# Substitutions in a minibinder for an enterococcal HxlR-type protein

An arginine projects from a strand of the target, offering both a positive charge and a long side chain to pack against. It belongs to an HTH hxlR-type domain-containing protein from an unclassified Enterococcus, and the binder is a helical miniprotein of 93 residues. All structures and binding outcomes here are computed predictions, not measurements.

Target sequence: MLTKEELPFCPVATTVDLIGNKWKLLIIRELLTGTKRFNEMNRVIDGISPKVLTQNLRKMEEDGIINRKVFAEIPPKVEYSLSELGDSLRPIINSMSDWGTDYIKKIL

Starting binder: SSKLTPEGKKLLDEIKEKLENADPDWLSEKVKEMKESGNIEKEFKVLYKALKEAKKYYDMAYDFISMLPDLLYEEVGLSSSKILKMFEKAEKE

Folding the sequences together gives this model.
């Protein structure tokens, strides 16, 4: 999570600091439909490398946006899901999707 | 642990570096090397045991191990049942 010292003046800038890159937004979009494993996300998020996906998942876990759960079985299963904080971003993701859909219709 | 071969101990050192740098692309490269070697089960056993030892140092080793089934399926072309049997055999050995 951001500390008090890390908070910007503008509330929009706070949101950008937490989720303001392409990969984080696409990861949240995937997790809105339920719990996923690493390879499930890597297959559907076009162009993301495993390294970039790993780095974003670590940062999002540190920021409290996602939960990571390890199941000690053979082989171990690792699952990712949205936290309560992460799930609260659903209206933002939906609004971005709606705007993007209308934009695409405009230029086609 | 003392159960790792010399090859496994060297691999463990390499794994620690890649885990410190959060770099799973190395894992895909190792799986491709297994396919090229023609000795997939032996190479898998060495890698799996080194990754299990790495869990003592890095929780992300769980993530690397959890990626292996899909990598073996996609990069090597093994069936899911073969992959599971390989994990079970390596765990017992």
């Amino acid at each position: 999570m951001l500390t008090k010292e890390e908070l910007p003046f503008c509330p929009v800038a706070t949101t950008v600091d937490l989720i303001g890159n392409k990969w984080k937004l696409l990861i949240i979009r995937e997790l809105l439909t339920g719990t996923k494993r690493f390879n499930e996300m890597n297959r559907v998020i076009d162009g993301i490398s495993p390294k970039v996906l790993t780095q974003n998942l670590r940062k999002m876990e540190e920021d409290g946006i996602i939960n990571r759960k390890v199941f000690a079985e053979i082989p171990p299963k690792v699952e990712y899901s949205l936290s309560e904080l992460g799930d609260s971003l659903r209206p933002i993701i939906n609004s971005m999707s709606d705007w993007g859909t209308d934009y695409i219709k405009k230029i086609l | 642990s003392s159960k790792l071969t010399p090859e496994g101990k060297k691999l463990l050192d390499e794994i620690k570096e890649k885990l410190e740098n959060a770099d799973p692309d190395w894992l895909s490269e190792k799986v491709k090397e297994m396919k090229e070697s023609g000795n997939i089960e032996k190479e898998f056993k060495v890698l799996y045991k080194a990754l299990k030892e790495a869990k003592k140092y890095y929780d992300m080793a769980y993530d690397f191990i959890s990626m292996l089934p899909d990598l073996l399926y996609e990069e090597v072309g093994l069936s899911s049942s073969k992959i599971l049997k390989m994990f079970e055999k390596a765990e017992k050995e």

That arginine, target Arg68, starts out paired with Asp59 and Asp63 on binder helix 4. Binder helices 4 and 5 meet the target loop containing Ile74, Pro75 and Pro76, while binder residues 22 to 25 lie against the target helix bearing Pro50, Lys51, Thr54 and Arg58.

## Mutant 1: P24L and Y48W

What happens with leucine in helix 2 and tryptophan in helix 3?

Result: Predicted binding is reduced. Binder Pro24 originally rests against target Pro50, Lys51 and Thr54, while binder Tyr48 only grazes target Ile74. The mutant cannot be placed reliably, so neither substitution can be singled out. The starting design stays.

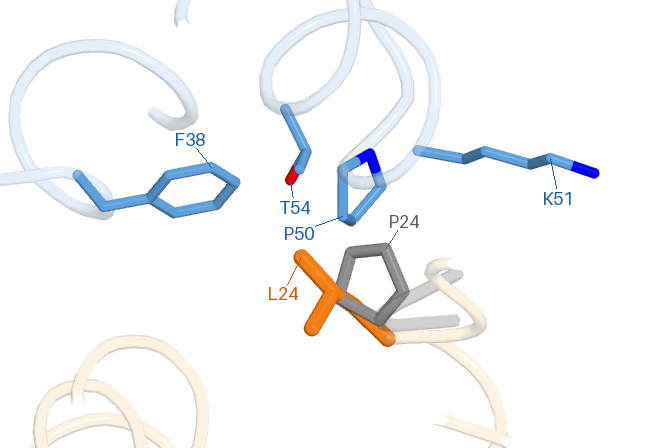
P24L near target Phe38, Pro50, Lys51 and Thr54, with the old side chain gray, the new one orange and target residues blue. Only one of the repeated predictions is pictured each time, with dashes for its possible hydrogen bonds; the discussion ignores those that don't recur across predictions.

## Mutant 2: A22H and E91V

How does the binder fare with histidine in a loop and valine in helix 5?

Result: It underperforms the starting design in silico. Before the change, binder Ala22 touches target Arg58 and binder Glu91 lies against target Ile74. No dependable complex emerges to show what becomes of these contacts, and both substitutions are dropped.

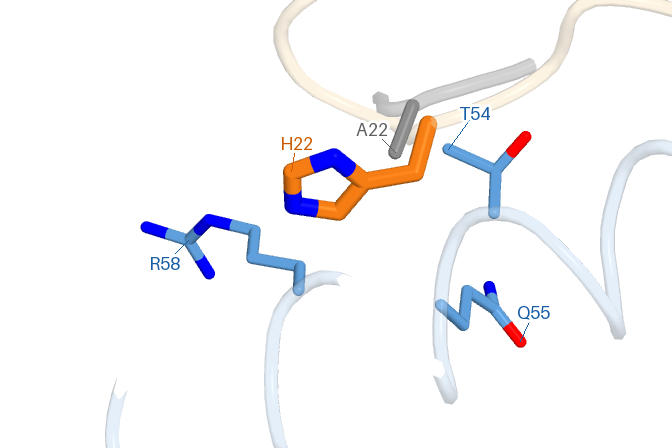
A22H beside target Thr54, Gln55 and Arg58.

## Mutant 3: Y48L and E91V

What if the same valine accompanies leucine in helix 3?

Result: Computed binding goes down, and the starting design is kept. Both original side chains lie near target Ile74, Tyr48 only marginally. Aliphatic replacements might seem suited to an isoleucine, but the mutant's placement is uncertain and contacts cannot explain the loss.

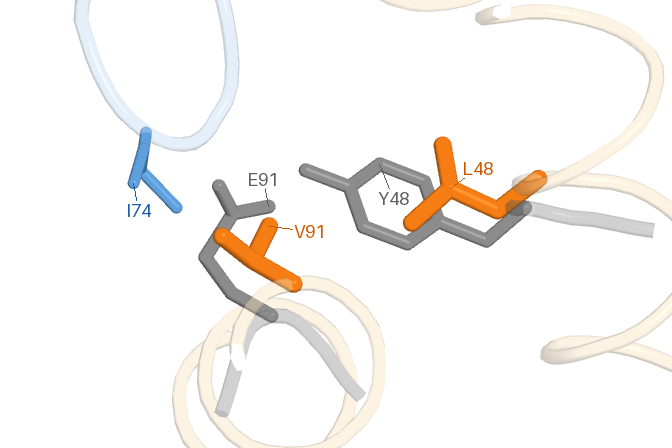
E91V and Y48L around target Ile74.

## Mutant 4: D63E

Does lengthening an acid in helix 4 matter?

Result: Predicted binding is essentially unchanged. Like aspartate, binder Glu63 forms a salt bridge with target Arg68, lies against Val78 and hydrogen-bonds to Tyr80. The site apparently accommodates the extra methylene without benefiting from it. Asp63 stays.

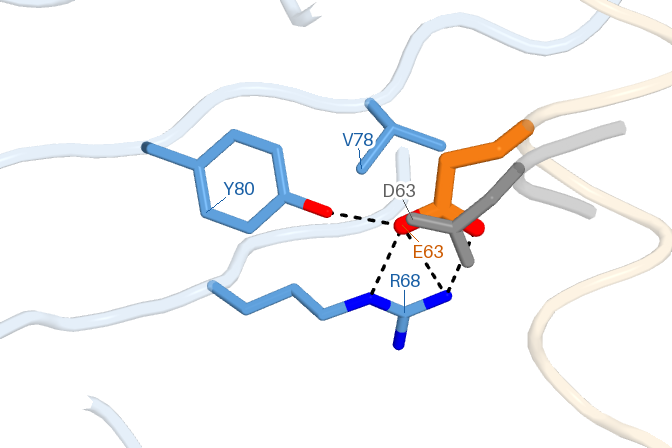
D63E with target Arg68, Val78 and Tyr80.

## Mutant 5: D23E and S66A

What follows from lengthening a loop acid and removing a hydroxyl in helix 4?

Result: The mutant outperforms the starting design in silico. Binder Asp23 merely touches target Lys51, whereas Glu23 forms a salt bridge with it, plausibly through longer reach. Binder Ser66 skims target Asn39, Pro76, Lys77 and Val78, while the less polar Ala66 settles against Lys77 and Val78. Binder Ala22 also gains contact with target Thr54. Either substitution could be responsible, and both enter the best design so far.

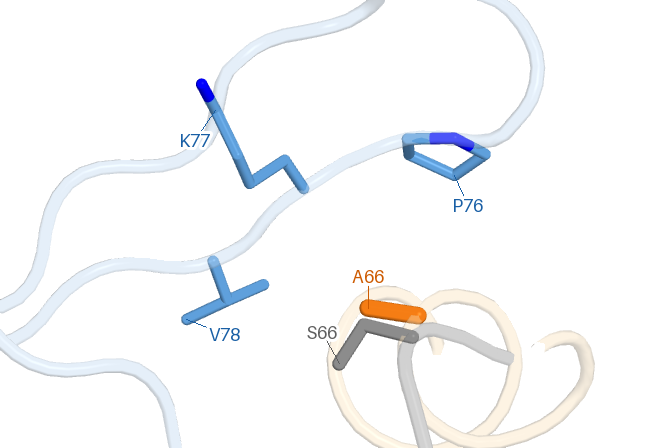
S66A next to target Pro76, Lys77 and Val78.

## Mutant 6: L19G and A66I

What do glycine in helix 1 and isoleucine in helix 4 do?

Result: Computed binding drops sharply, and neither is kept. In the best design so far, binder Leu19 shares a backbone hydrogen bond with target Arg58, and Ala66 fits against target Lys77 and Val78. Glycine may loosen its helix and isoleucine may crowd the interface, but there is no reliable structure to check.

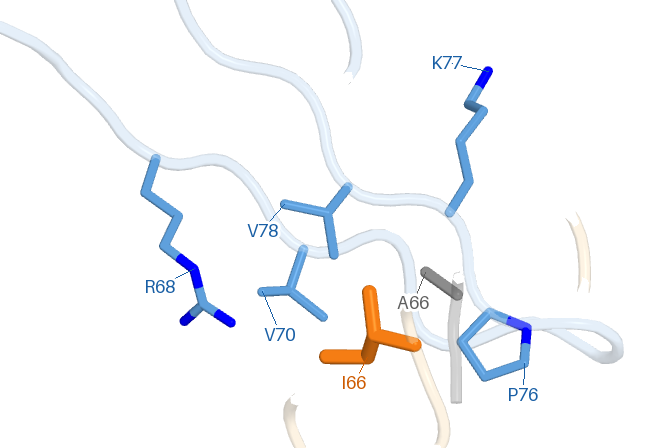
A66I among target Arg68, Val70, Pro76, Lys77 and Val78.

## Mutant 7: E23T and D63E

How does a loop threonine combine with the longer acid in helix 4?

Result: The pair is computed to be strongly unfavorable and is discarded. No trustworthy binding arrangement is found. Threonine cannot reproduce the salt bridge from binder Glu23 to target Lys51. Since D63E alone is tolerated in the starting design, suspicion falls on E23T, though it is not tested separately.

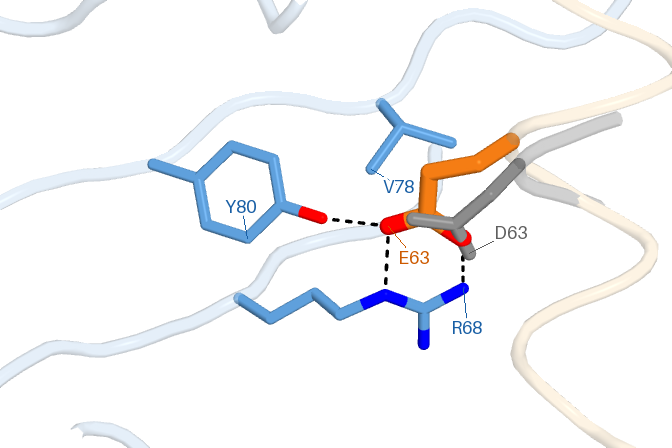
D63E facing target Arg68, Val78 and Tyr80.

## Mutant 8: D70P and F87L

What is the effect of proline in helix 4 with leucine in helix 5?

Result: Predicted binding is greatly reduced, so both are rejected. Beforehand, binder Asp70 touches and hydrogen-bonds to target Asn39, and binder Phe87 covers target Pro75. The mutant's contacts are unresolved. Proline could distort the helix, and leucine gives up an aromatic face of the kind that often suits proline rings.

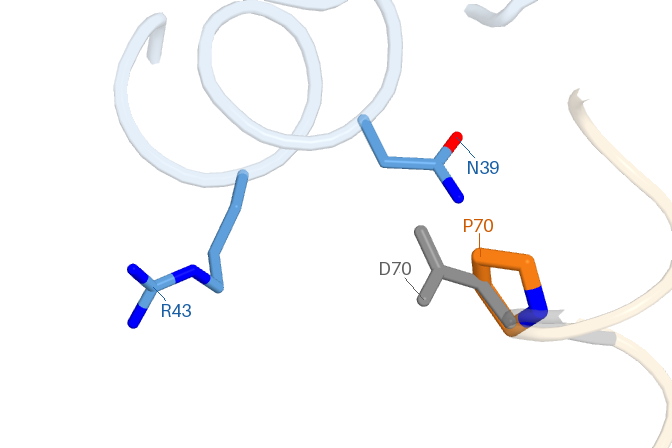
D70P near target Asn39 and Arg43.

## Mutant 9: L19E and D70Q

What if helix 1 gains a negative charge and helix 4 loses one?

Result: The mutant underperforms in silico by a wide margin and is set aside. Binder Leu19 and Asp70 hydrogen-bond with target Arg58 and Asn39, respectively; their replacements cannot be located with confidence. Losing a hydrophobic side chain, or an acid near target Arg43, might contribute.

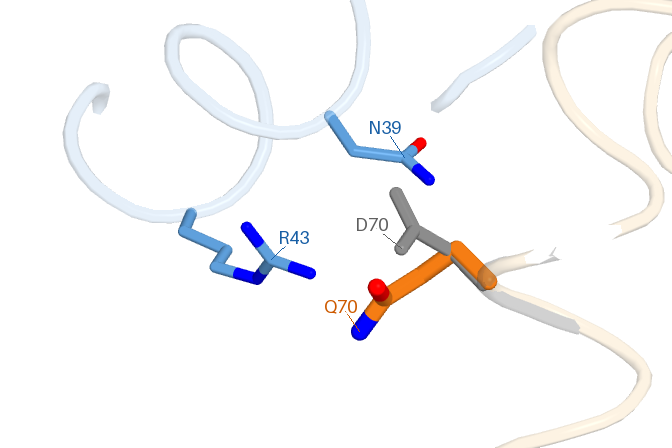
D70Q laid onto the earlier design's pose, near target Asn39 and Arg43.

## Mutant 10: D63S and I65D

How does moving an aspartate along helix 4 turn out?

Result: Computed binding falls steeply, and the pair is dropped. Serine cannot replace the salt bridge from binder Asp63 to target Arg68, and Asp65 puts charge where isoleucine meets target Pro76. Both are plausible costs, although no credible complex is available to distinguish them.

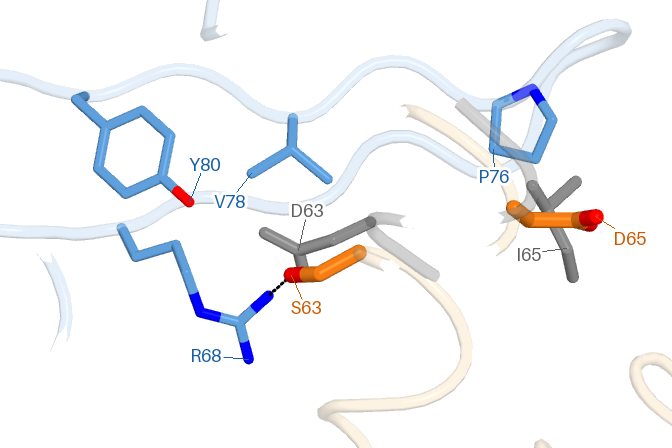
D63S and I65D with target Arg68, Pro76, Val78 and Tyr80.

## Mutant 11: A66L and E91Y

What comes of larger side chains in helices 4 and 5?

Result: They are computed to be highly unfavorable together and are not retained. Binder Ala66 adjoins target Lys77 and Val78, and Glu91 adjoins target Ile74, but the mutant has no well-defined placement. As with A66I, crowding at position 66 is possible, yet each case includes another substitution.

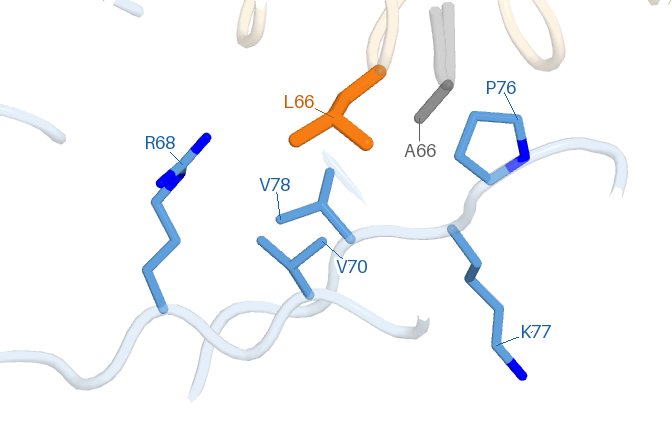
A66L among target Arg68, Val70, Pro76, Lys77 and Val78.

## Mutant 12: P24L and F87Y

How does leucine in helix 2 perform alongside tyrosine in helix 5?

Result: Predicted binding is much reduced, and neither is adopted. The substitutions alter ring-to-ring contacts, binder Pro24 with target Pro50 and binder Phe87 with target Pro75, and the resulting geometry is uncertain. Both mutants containing P24L underperform, which suggests, without proving, that the proline matters.

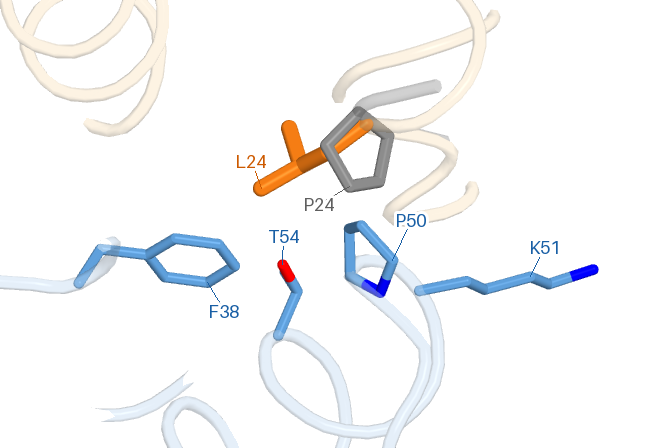
P24L beside target Phe38, Pro50, Lys51 and Thr54.

## Mutant 13: L19I and E91D

What about a leucine isomer in helix 1 and a shorter acid in helix 5?

Result: Computed binding goes up, and both are carried forward. Binder Ile19 keeps the backbone hydrogen bond with target Arg58, and Asp91 still touches target Ile74. Elsewhere, binder Tyr62 gains contact with target Ala72. A subtle repositioning may help, but the contacts at the substituted positions do not explain the gain.

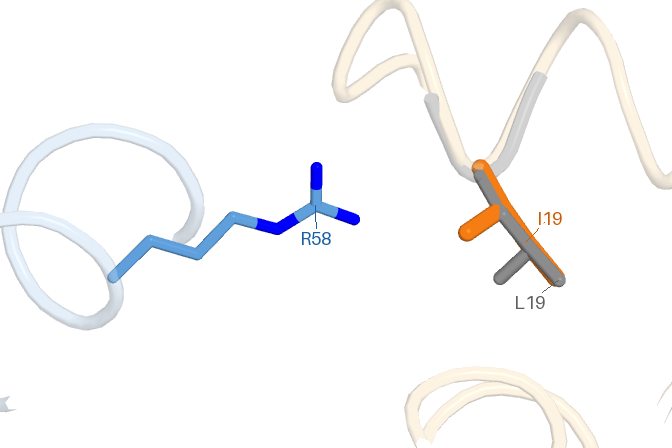
L19I next to target Arg58.

## Mutant 14: Y62D and S81D

What happens when helices 4 and 5 each receive an aspartate?

Result: The mutant underperforms the best design so far in silico and is discarded. Binder Tyr62 spans target Val70, Ala72 and Pro76, whereas Asp62 reaches only Val70. Binder Asp59 also loses its salt bridge to target Arg68. Position 81 makes no lasting target contact in either form, so the missing ring is the likelier, though unisolated, cause.

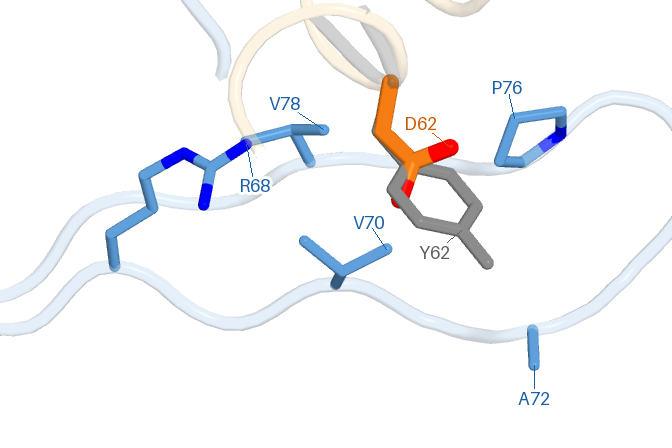
Y62D with target Arg68, Val70, Ala72, Pro76 and Val78.

## Mutant 15: E23Y

How does an aromatic ring compare with the loop glutamate?

Result: Computed binding goes down markedly, so Glu23 stays. Binder Tyr23 lies against target Lys51 but cannot form the salt bridge. Binder Asn21 loses its backbone hydrogen bond with that lysine, and binder Met60 and Tyr62 lose contact with target Arg68 and Ala72, respectively. The charge pair may help seat the wider interface.

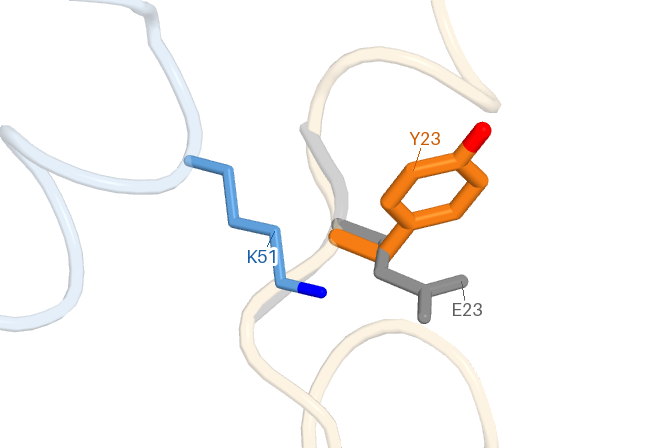
E23Y beside target Lys51.

## Mutant 16: M60Y

What does tyrosine do in place of a methionine in helix 4?

Result: Predicted binding is improved, making this the best design so far. Binder Tyr60 preserves methionine's contacts with target Arg58 and Arg68 and adds a hydrogen bond to target Glu61. Its ring probably suits the arginine side chains while holding the hydroxyl within reach of the acid.

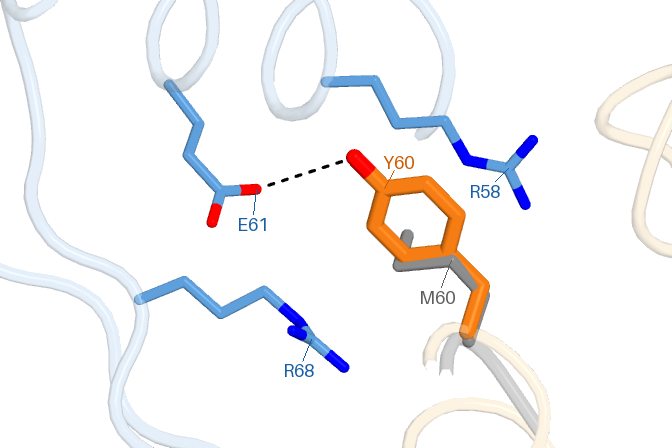
M60Y with target Arg58, Glu61 and Arg68.

## Mutant 17: E74N

Does exchanging an acid in helix 4 for a shorter amide matter?

Result: Computed binding stays about level. Binder Glu74 forms a salt bridge with target Arg43, while Asn74 has no persistent target contact. This charge pair seems to contribute little, perhaps because water competes for it. Glu74 is retained.

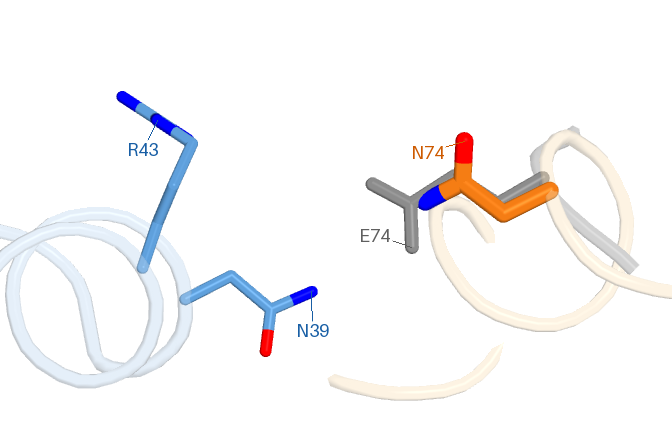
E74N near target Asn39 and Arg43.

## Mutant 18: Y60F

What follows from removing the hydroxyl of binder Tyr60?

Result: The substitution is computed to be strongly unfavorable, and tyrosine stays. Binder Phe60 still lies against target Arg58 and Arg68 but cannot hydrogen-bond to Glu61. A salt bridge gained between binder Asp70 and target Arg43 does not compensate. Methionine and phenylalanine both trail tyrosine, pointing to the hydroxyl as the valuable feature.

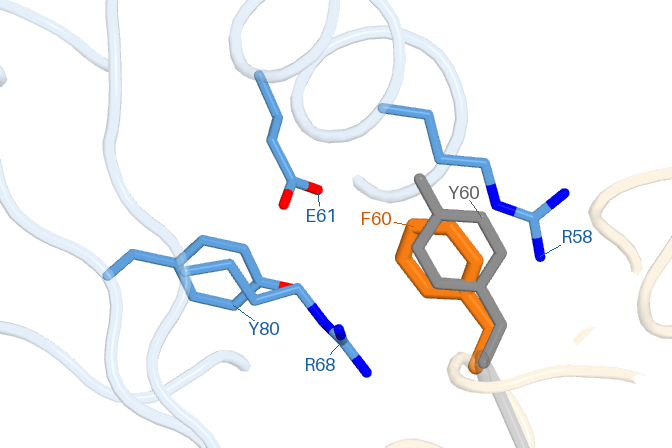
Y60F with target Arg58, Glu61, Arg68 and Tyr80.

## The final design

Mutant 16 is the best overall. It carries L19I, D23E, M60Y, S66A and E91D, far outperforms the starting design in silico, and has a confidently predicted interface.

Final binder: SSKLTPEGKKLLDEIKEKIENAEPDWLSEKVKEMKESGNIEKEFKVLYKALKEAKKYYDYAYDFIAMLPDLLYEEVGLSSSKILKMFEKADKE

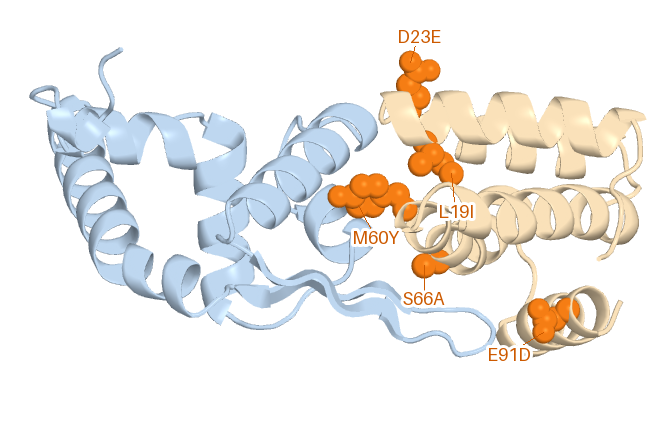
The whole final complex, with the target pale blue, the binder pale orange and side chains that differ from the start as orange spheres.

## What this target wants from a binder

The predictions most clearly favor tyrosine at binder position 60, lying against target Arg58 and Arg68 and hydrogen-bonding to Glu61, and glutamate at position 23, pairing with target Lys51. Single substitutions support both. Binder acids at 59 and 63 engage target Arg68, with aspartate or glutamate serving at 63 in the starting design, whereas the salt bridge from binder Glu74 appears dispensable.

Paired substitutions give more tentative guidance. The predictions favor small, nonpolar alanine at binder position 66, proline at 24 against the target helix, and binder Tyr62, Ile65 and Phe87 over the target's proline-containing loop. They also favor keeping binder Asp70 beside target Asn39, and Ile19 together with Asp91.

The changes to avoid, by these predictions, are removing the hydroxyl at binder position 60 or the charge at 23 and, less certainly, adding bulk at 66, replacing Pro24 or Asp70, or putting acids at 62 and 65, where the target offers a nonpolar surface.